Client: The target is a putative zinc ribbon domain-containing protein from Chitinophagaceae, possibly just one domain of it, and the binder is a nanobody.

Target sequence: MKNRQLCQSCSMPIEDPVLRGTQKDGSKSSEYCKYCYQDGAFVDPALTLDEMRSIVIRKMEENKIPEDIIEVAVSSLPHLKRWNQASLKR

Starting nanobody: QVQLVESGGGVVQPGRSLRLSCAASGFTSDIYRMGWYRQAPGKQRELVASIFSLSSSTNYADSVKGRFTISRDNSKNTMYLQMNSLKPEDTAVYYCARYDFPLGTPQEPKTYWGQGTQVTVSS

This is the structural model for those sequences.
């Protein structure tokens, strides 16, 4: 079974280290992509889950991804670490 | 290249209004957050208001809620800050900022800043 590393903010694959974000010390994040996370912080910390949904929809539509696949991706976002209610309590 | 140009600052008496404009040029993305930040002498730059391009959802600092309104005109690539009931504590340099969401592109993530416009509220 292949484990797919996904950005825990936007769900894009981050197996390629070039796509990973950075911690405060400059090391690569294992959880977030470079578009979401830099220098140990989210690039846009005020971004809401609804705003992230609209970004994902727009980007997948631009790449002509079928609507049913987009729906699956968007419905998975609330379960990612950034958006999960249990993580937010911390 | 890309450019943000603020305008509309000035000197006004307390209780009066100003409208700031930020004209954006050279940007190619429809997916962005734009906002107004301000910095008073001796203080850190703080967020005043921001707007998200896809939904037009807005966010405001508590100190300006009910007095300031952020908006944009997509046909002119211009963002506005309507500042009503101005107070002396609103005195600051106001900066326009823009962050494009480059998700899935070769572009490196970056926030762009204007040069700032002075707002002075005094009697």
């Amino acid at each position: 079974m292949k484990n797919r590393q996904l950005c825990q903010s936007c769900s894009m694959p981050i197996e390629d280290p070039v796509l990973r974000g950075t911690q405060k010390d400059g090391s690569k994040s294992s959880e977030y992509c470079k578009y979401c996370y830099q220098d140990g912080a989210f690039v846009d910390p005020a971004l809401t889950l609804d705003e992230m949904r609209s970004i994902v929809i727009r980007k997948m539509e631009e790449n002509k991804i079928p609507e049913d696949i987009i729906e699956v991706a968007v419905s998975s976002l609330p379960h990612l670490k950034r958006w999960n209610q249990a993580s937010l309590k911390r | 290249q890309v450019q943000l140009v603020e305008s509309g600052g000035g000197v006004v008496q307390p209780g009066r209004s100003l409208r700031l404009s930020c004209a954006a040029s050279g940007f190619t993305s429809d997916i962005y957050r734009m906002g107004w930040y301000r910095q008073a002498p001796g203080k850190q730059r703080e967020l005043v208001a921001s707007i998200f391009s896809l939904s037009s959802s807005t966010n405001y600092a508590d100190s300006v809620k009910g007095r300031f309104t952020i908006s944009r005109d997509n046909s002119k690539n211009t963002m506005y800050l309507q500042m009503n009931s101005l107070k002396p504590e609103d005195t600051a340099v106001y900066y326009c900022a823009r962050y494009d969401f480059p998700l899935g592109t070769p572009q490196e993530p970056k926030t762009y800043w204007g040069q700032g416009t002075q707002v002075t509220v005094s009697s």

How does this design sit on the target?

Consultant: The structures and the changes in binding are all computed predictions, with no laboratory measurement behind them. Numbering runs sequentially along each chain, without an antibody scheme.

In CDR1, D30 forms a salt bridge with target R58, I31 lies against target I55, R58 and K59, and R33 pairs with target D44 and E51. In CDR2, F52 and L54 rest on the target helix running through E51, S54, I55 and R58, while binder S57 hydrogen-bonds to target E51.

In CDR3, F101 covers target D44, L47 and I55. Binder Y99, P102, L103, T105 and P109 gather around target Y35, and E108 forms a salt bridge with target K34.

Client: Call the best design so far the template, beginning with this one. What does F101N do?

Consultant: It is predicted to leave stability about the same, so the template stays. Asparagine gives up the ring's packing and only grazes target I55. Two hydrogen bonds to target Y35 and the salt bridge to target K34 also go, while binder Y99 gains contact with target D44. The contacts don't explain why these losses cost so little.

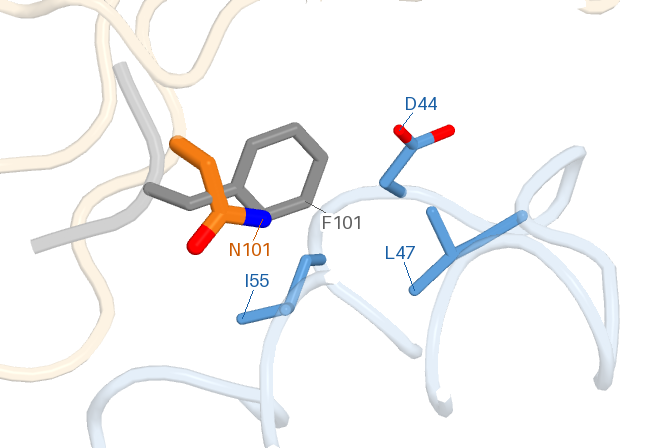
F101N beside target D44, L47 and I55, with the old side chain in gray, the new one in orange and target residues in blue. The close-ups each come from a single predicted structure, whose polar contacts are dashed; only those that persist from model to model count as bonds in the text.

Client: What about D30Y/S57H?

Consultant: That pair is predicted to destabilize the complex. It removes the charge that pairs with target R58 and puts a larger ring beside target E51. The mutant has no reliable pose, so its contacts are unknown, and this result alone can't divide the blame.

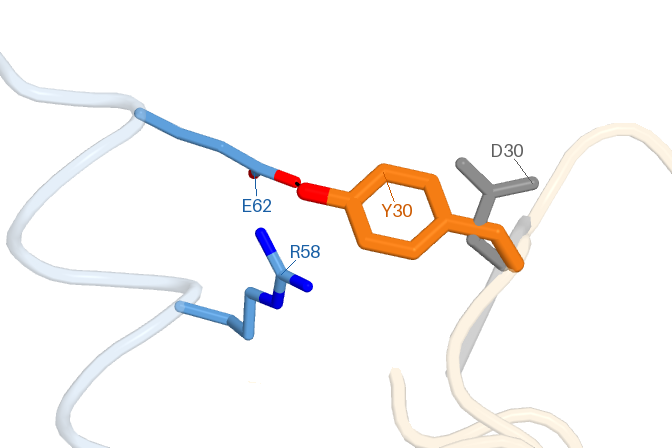
D30Y with target R58 and E62.

Client: And D30T?

Consultant: Predicted stability is essentially unchanged, and the edit is not kept. The salt bridge to target R58 becomes a hydrogen bond, which suggests that a small polar group serves here about as well as a negative charge.

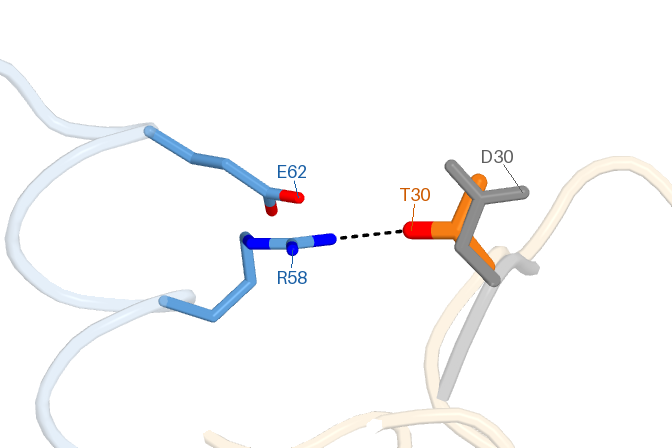
D30T near target R58 and E62.

Client: How does F101S fare?

Consultant: It is predicted to destabilize the complex. The ring against target D44, L47 and I55 is gone, and the nanobody can't be placed with confidence. Since asparagine is tolerated, a ring is evidently not essential, but serine may be too small for the space.

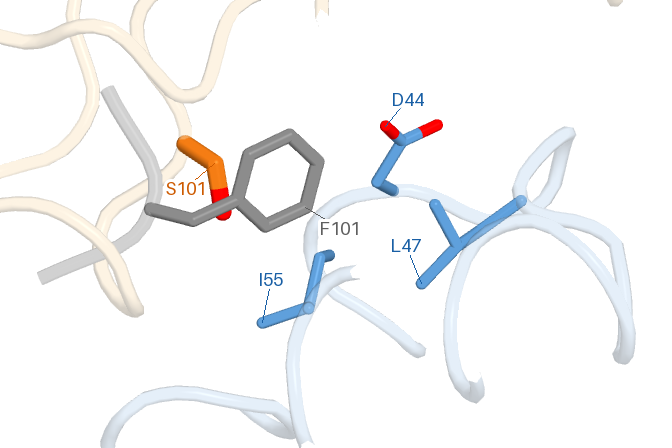
F101S alongside target D44, L47 and I55.

Client: What happens with F52H?

Consultant: A large destabilization is predicted. Phenylalanine lies against target E51 and I55, whereas the histidine mutant has no dependable pose. A smaller, more polar ring is probably a poor partner for isoleucine and the carbon stem of glutamate.

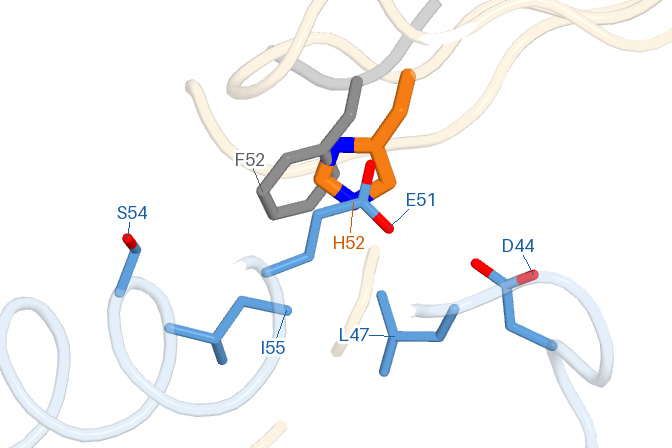
F52H among target D44, L47, E51, S54 and I55.

Client: And L103M?

Consultant: This edit is predicted to stabilize the complex, and the mutant becomes the template. Leucine touches target C10, Y35, I55 and K59. Methionine keeps only the first two, but the backbone of binder F101 gains a hydrogen bond to target K59. A flexible, unbranched side chain may let the loop settle more comfortably.

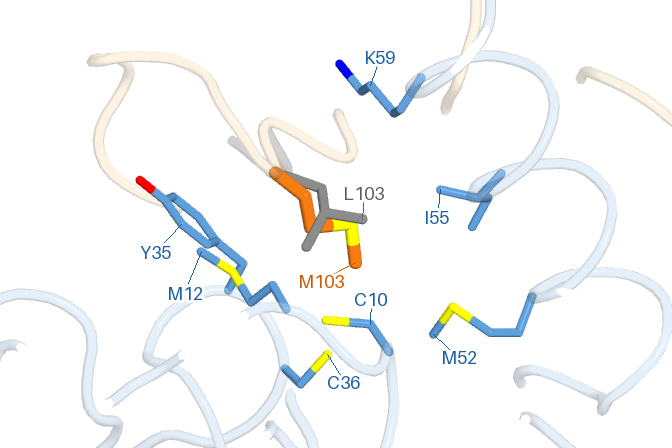
L103M with surrounding target residues, including C10, Y35, I55 and K59.

Client: What does F101Y do on that template?

Consultant: It makes no appreciable difference to predicted stability, so phenylalanine stays. Tyrosine preserves the contacts and adds a hydrogen bond to target D44. That bond may only repay the cost of taking the hydroxyl and the carboxylate away from water.

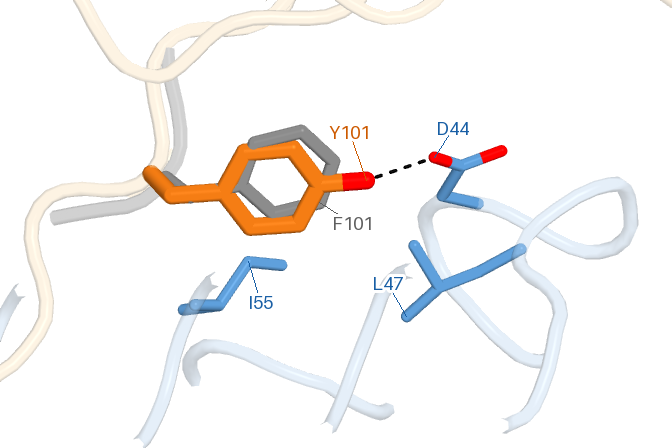
F101Y next to target D44, L47 and I55.

Client: How about R33Y?

Consultant: It is predicted to destabilize the complex severely. Arginine forms salt bridges with both target D44 and E51, and with tyrosine no trustworthy pose emerges. The likely reason is that a neutral ring can't replace a positive charge between two acids.

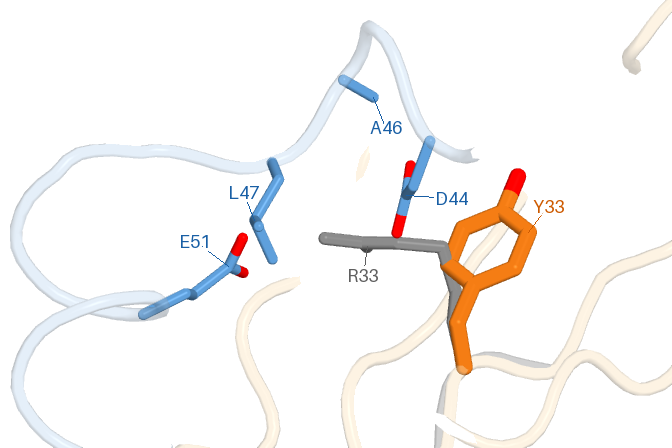
R33Y laid onto the template's pose, with target D44, A46, L47 and E51.

Client: And F101Y/M103P together?

Consultant: Destabilization is predicted for this mutant. Y101 hydrogen-bonds to target D44, but proline makes no lasting contact where methionine meets target C10 and Y35. The loop also loses its backbone hydrogen bonds to target K59 and Y35 and its salt bridge to target K34. F101Y alone is neutral on this template, which points to proline, perhaps because it restricts the backbone as well as removing packing.

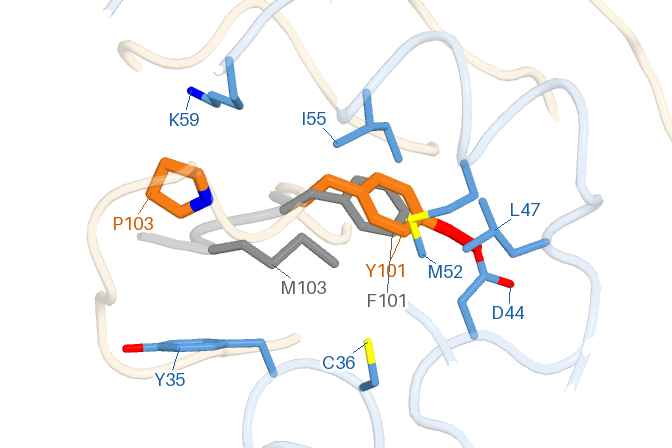
F101Y/M103P with target residues including Y35, D44, L47, I55 and K59.

Client: What does M103V give?

Consultant: The complex is predicted to be strongly destabilized. Methionine reaches target C10 and Y35, while the valine mutant's placement is uncertain. Hydrophobicity alone seems insufficient: valine, like proline, lacks the reach of leucine and methionine, and its branching next to the backbone may strain the loop.

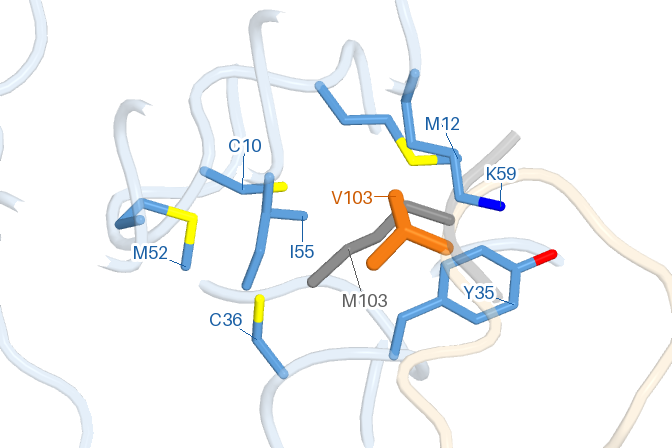
M103V amid target residues including C10, Y35, I55 and K59.

Client: What about S57H by itself?

Consultant: It is predicted to destabilize the complex. Histidine keeps a hydrogen bond to target E51 and adds packing against it, so the contacts don't account for the decline. The edit may also contribute to the D30Y/S57H result, though that mutant has a different template.

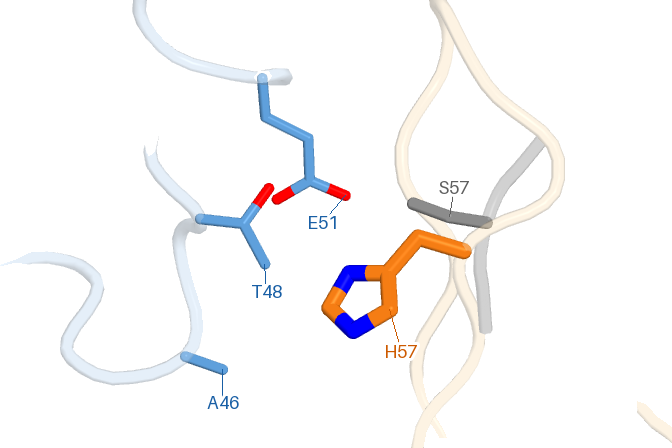
S57H near target A46, T48 and E51.

Client: And P102V?

Consultant: This one is predicted to stabilize the complex greatly, and it joins L103M in the template. Both proline and valine rest against target Y35, so no new partner explains the gain. Possibly, releasing proline's backbone constraint lets CDR3 fit better while keeping a hydrophobic group against the tyrosine.

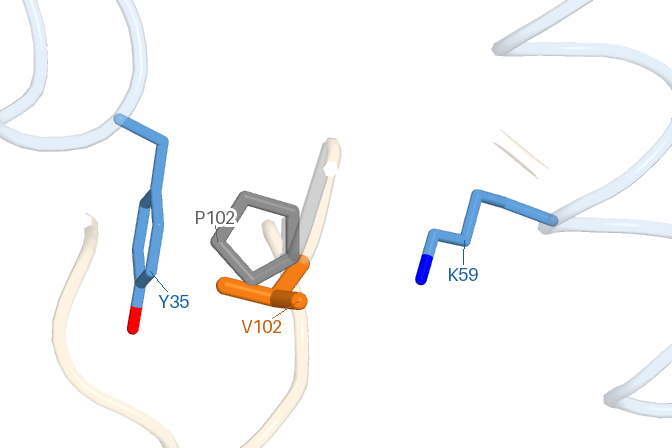
P102V beside target Y35 and K59.

Client: How does R33Y do with V102 in place?

Consultant: Again the prediction is a severe destabilization. The charge that pairs with target D44 and E51 is removed, and no pose is convincing. The improved CDR3 apparently can't compensate.

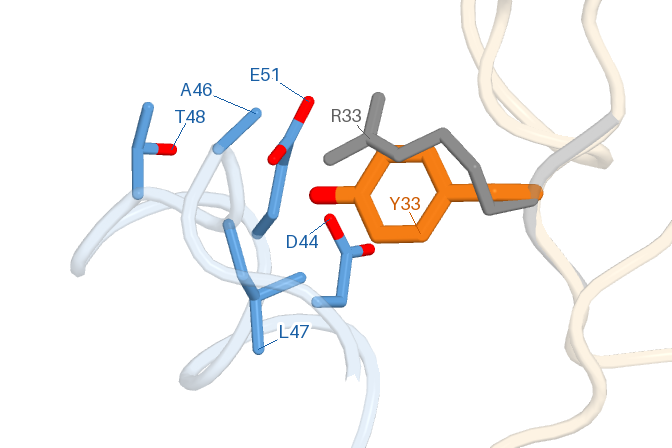
R33Y overlaid on the template's pose, with target D44, A46, L47, T48 and E51.

Client: What about F101H/E108D?

Consultant: Together they are predicted to destabilize the complex. H101 keeps the ring's packing and hydrogen-bonds to target D44, but loses the backbone bond to target K59. D108 still pairs with target K34, and binder R33 gains contact with target A46. The lost bond could matter, or the shorter acid could tug on the loop, but neither edit is seen alone.

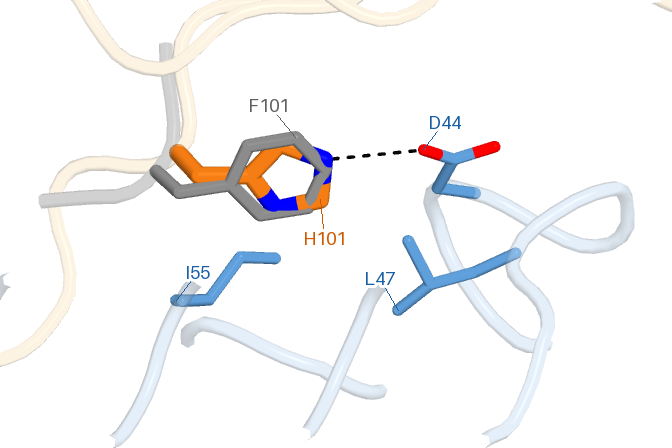
F101H with target D44, L47 and I55.

Client: And S57N/F101Y?

Consultant: The pair is predicted to stabilize the complex, and both edits enter the template. N57 only brushes target T48 and E51, while binder S55 takes over the hydrogen bond to E51 and lies against it. Y101 bonds to target D44 and leaves target L47, which binder F52 now touches.

Some contacts go: binder I31 with target I55, binder M103 with target C10, and the backbone bond from binder T105 to target Y35. The rearrangement around the two acids may outweigh these. F101Y is neutral on an earlier template and S57N never appears alone, so the credit belongs to the pair.

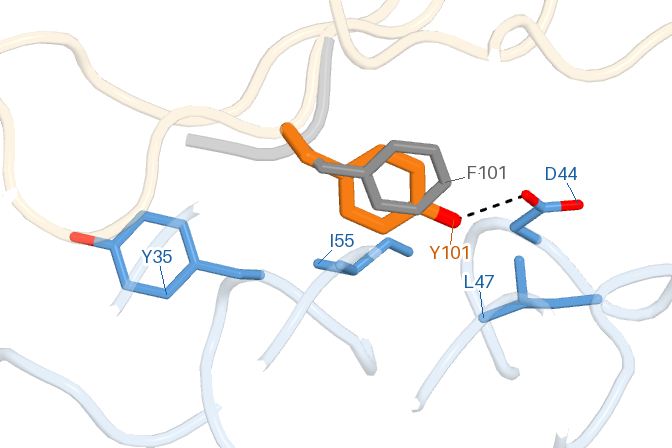
F101Y among target Y35, D44, L47 and I55.

Client: What does L54I/Y101F do?

Consultant: It is predicted to destabilize the complex sharply. Binder I54 touches target S54 and R58, as leucine does. F101 loses the hydrogen bond to target D44 and regains target L47. Binder S55 lets go of target E51 and binder M103 loses a backbone bond to target K59, although the T105 bond to target Y35 returns. Weaker bonding to the acids is a plausible cause, but it can't be separated from the change in branching at binder position 54.

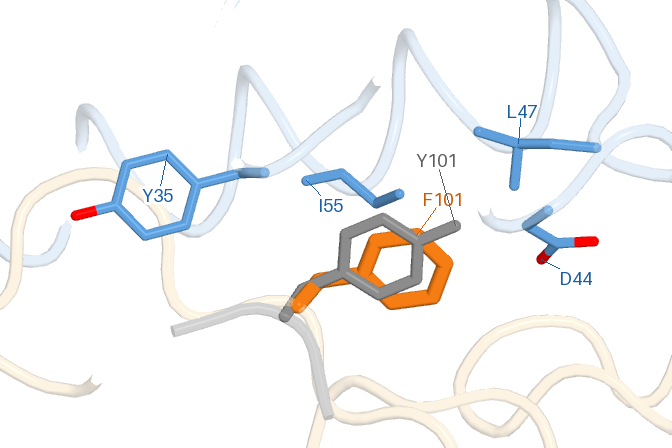
Y101F beside target Y35, D44, L47 and I55.

Client: And L54D/Y101F?

Consultant: Here too a large destabilization is predicted, and the nanobody adopts a different pose. Binder D54 pairs with target K34 instead of lying on target S54 and R58, and F101 moves to target L19. A charge in place of leucine may disfavor the original fit on the helix, though that edit isn't isolated. A new salt bridge says little when the whole interface has moved.

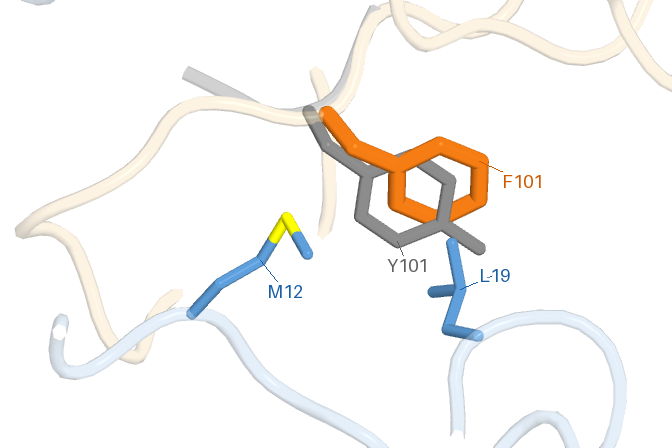
Y101F with the old binder laid onto the new pose, near target M12 and L19.

Client: How does R33K fare?

Consultant: Lysine is predicted to destabilize the complex, so arginine stays. Both salt bridges survive, but the packing against target D44 does not. Binder S55 also loses target E51 and binder F52 loses target L47, despite new contacts from binder I31, F52 and N57 along the helix. Charge seems to be only part of the job, and arginine's broad, flat end may help organize its neighbors.

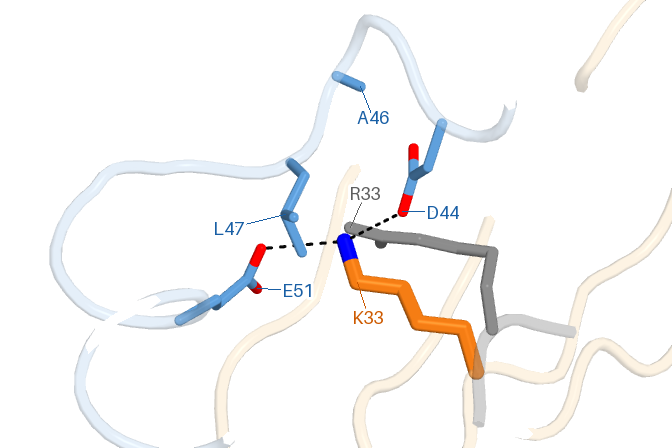
R33K with target D44, A46, L47 and E51.

Client: Which design is best overall?

Consultant: The one carrying S57N/F101Y/P102V/L103M. Relative to the start, these edits are predicted to stabilize the complex greatly, and the interface is modelled with confidence.

Its sequence: QVQLVESGGGVVQPGRSLRLSCAASGFTSDIYRMGWYRQAPGKQRELVASIFSLSSNTNYADSVKGRFTISRDNSKNTMYLQMNSLKPEDTAVYYCARYDYVMGTPQEPKTYWGQGTQVTVSS

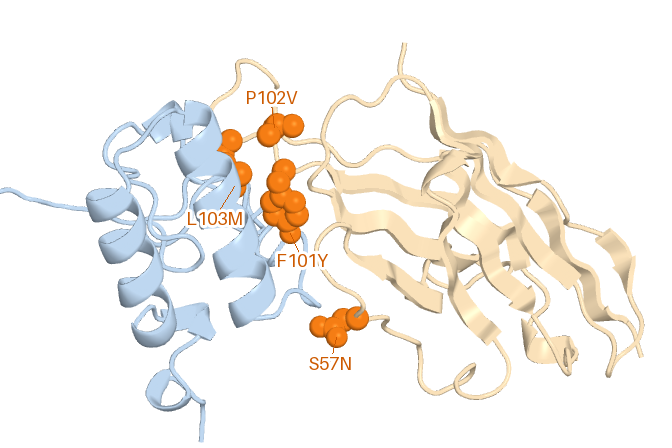
The whole final complex, with the target in pale blue, the binder in pale orange and side chains that differ from the start as orange spheres.

Client: So what does this target want from a binder?

Consultant: At the target's acidic pair, D44 and E51, the predictions favor arginine at binder position 33, with hydrogen bonds from binder S55 and Y101 around it. Tyrosine at 101 comes out ahead in combination with N57. Along the target helix, they favor hydrophobic cover from F52 and probably L54.

Around target Y35, they favor valine at binder position 102 and a long, flexible hydrophobic side chain at 103, with methionine the best of those tried. Binder I31, Y99 and P109 also make contact but are never varied, and E108 keeps its salt bridge to target K34. Binder position 30 accepts aspartate or threonine.

The binder edits to avoid are tyrosine or even lysine at 33, histidine at 52 or 57, serine at 101, and valine or proline at 103. The predictions also disfavor F101H/E108D, and L54I or L54D combined with Y101F. Side-chain shape and loop fit appear to matter more here than simply adding contacts.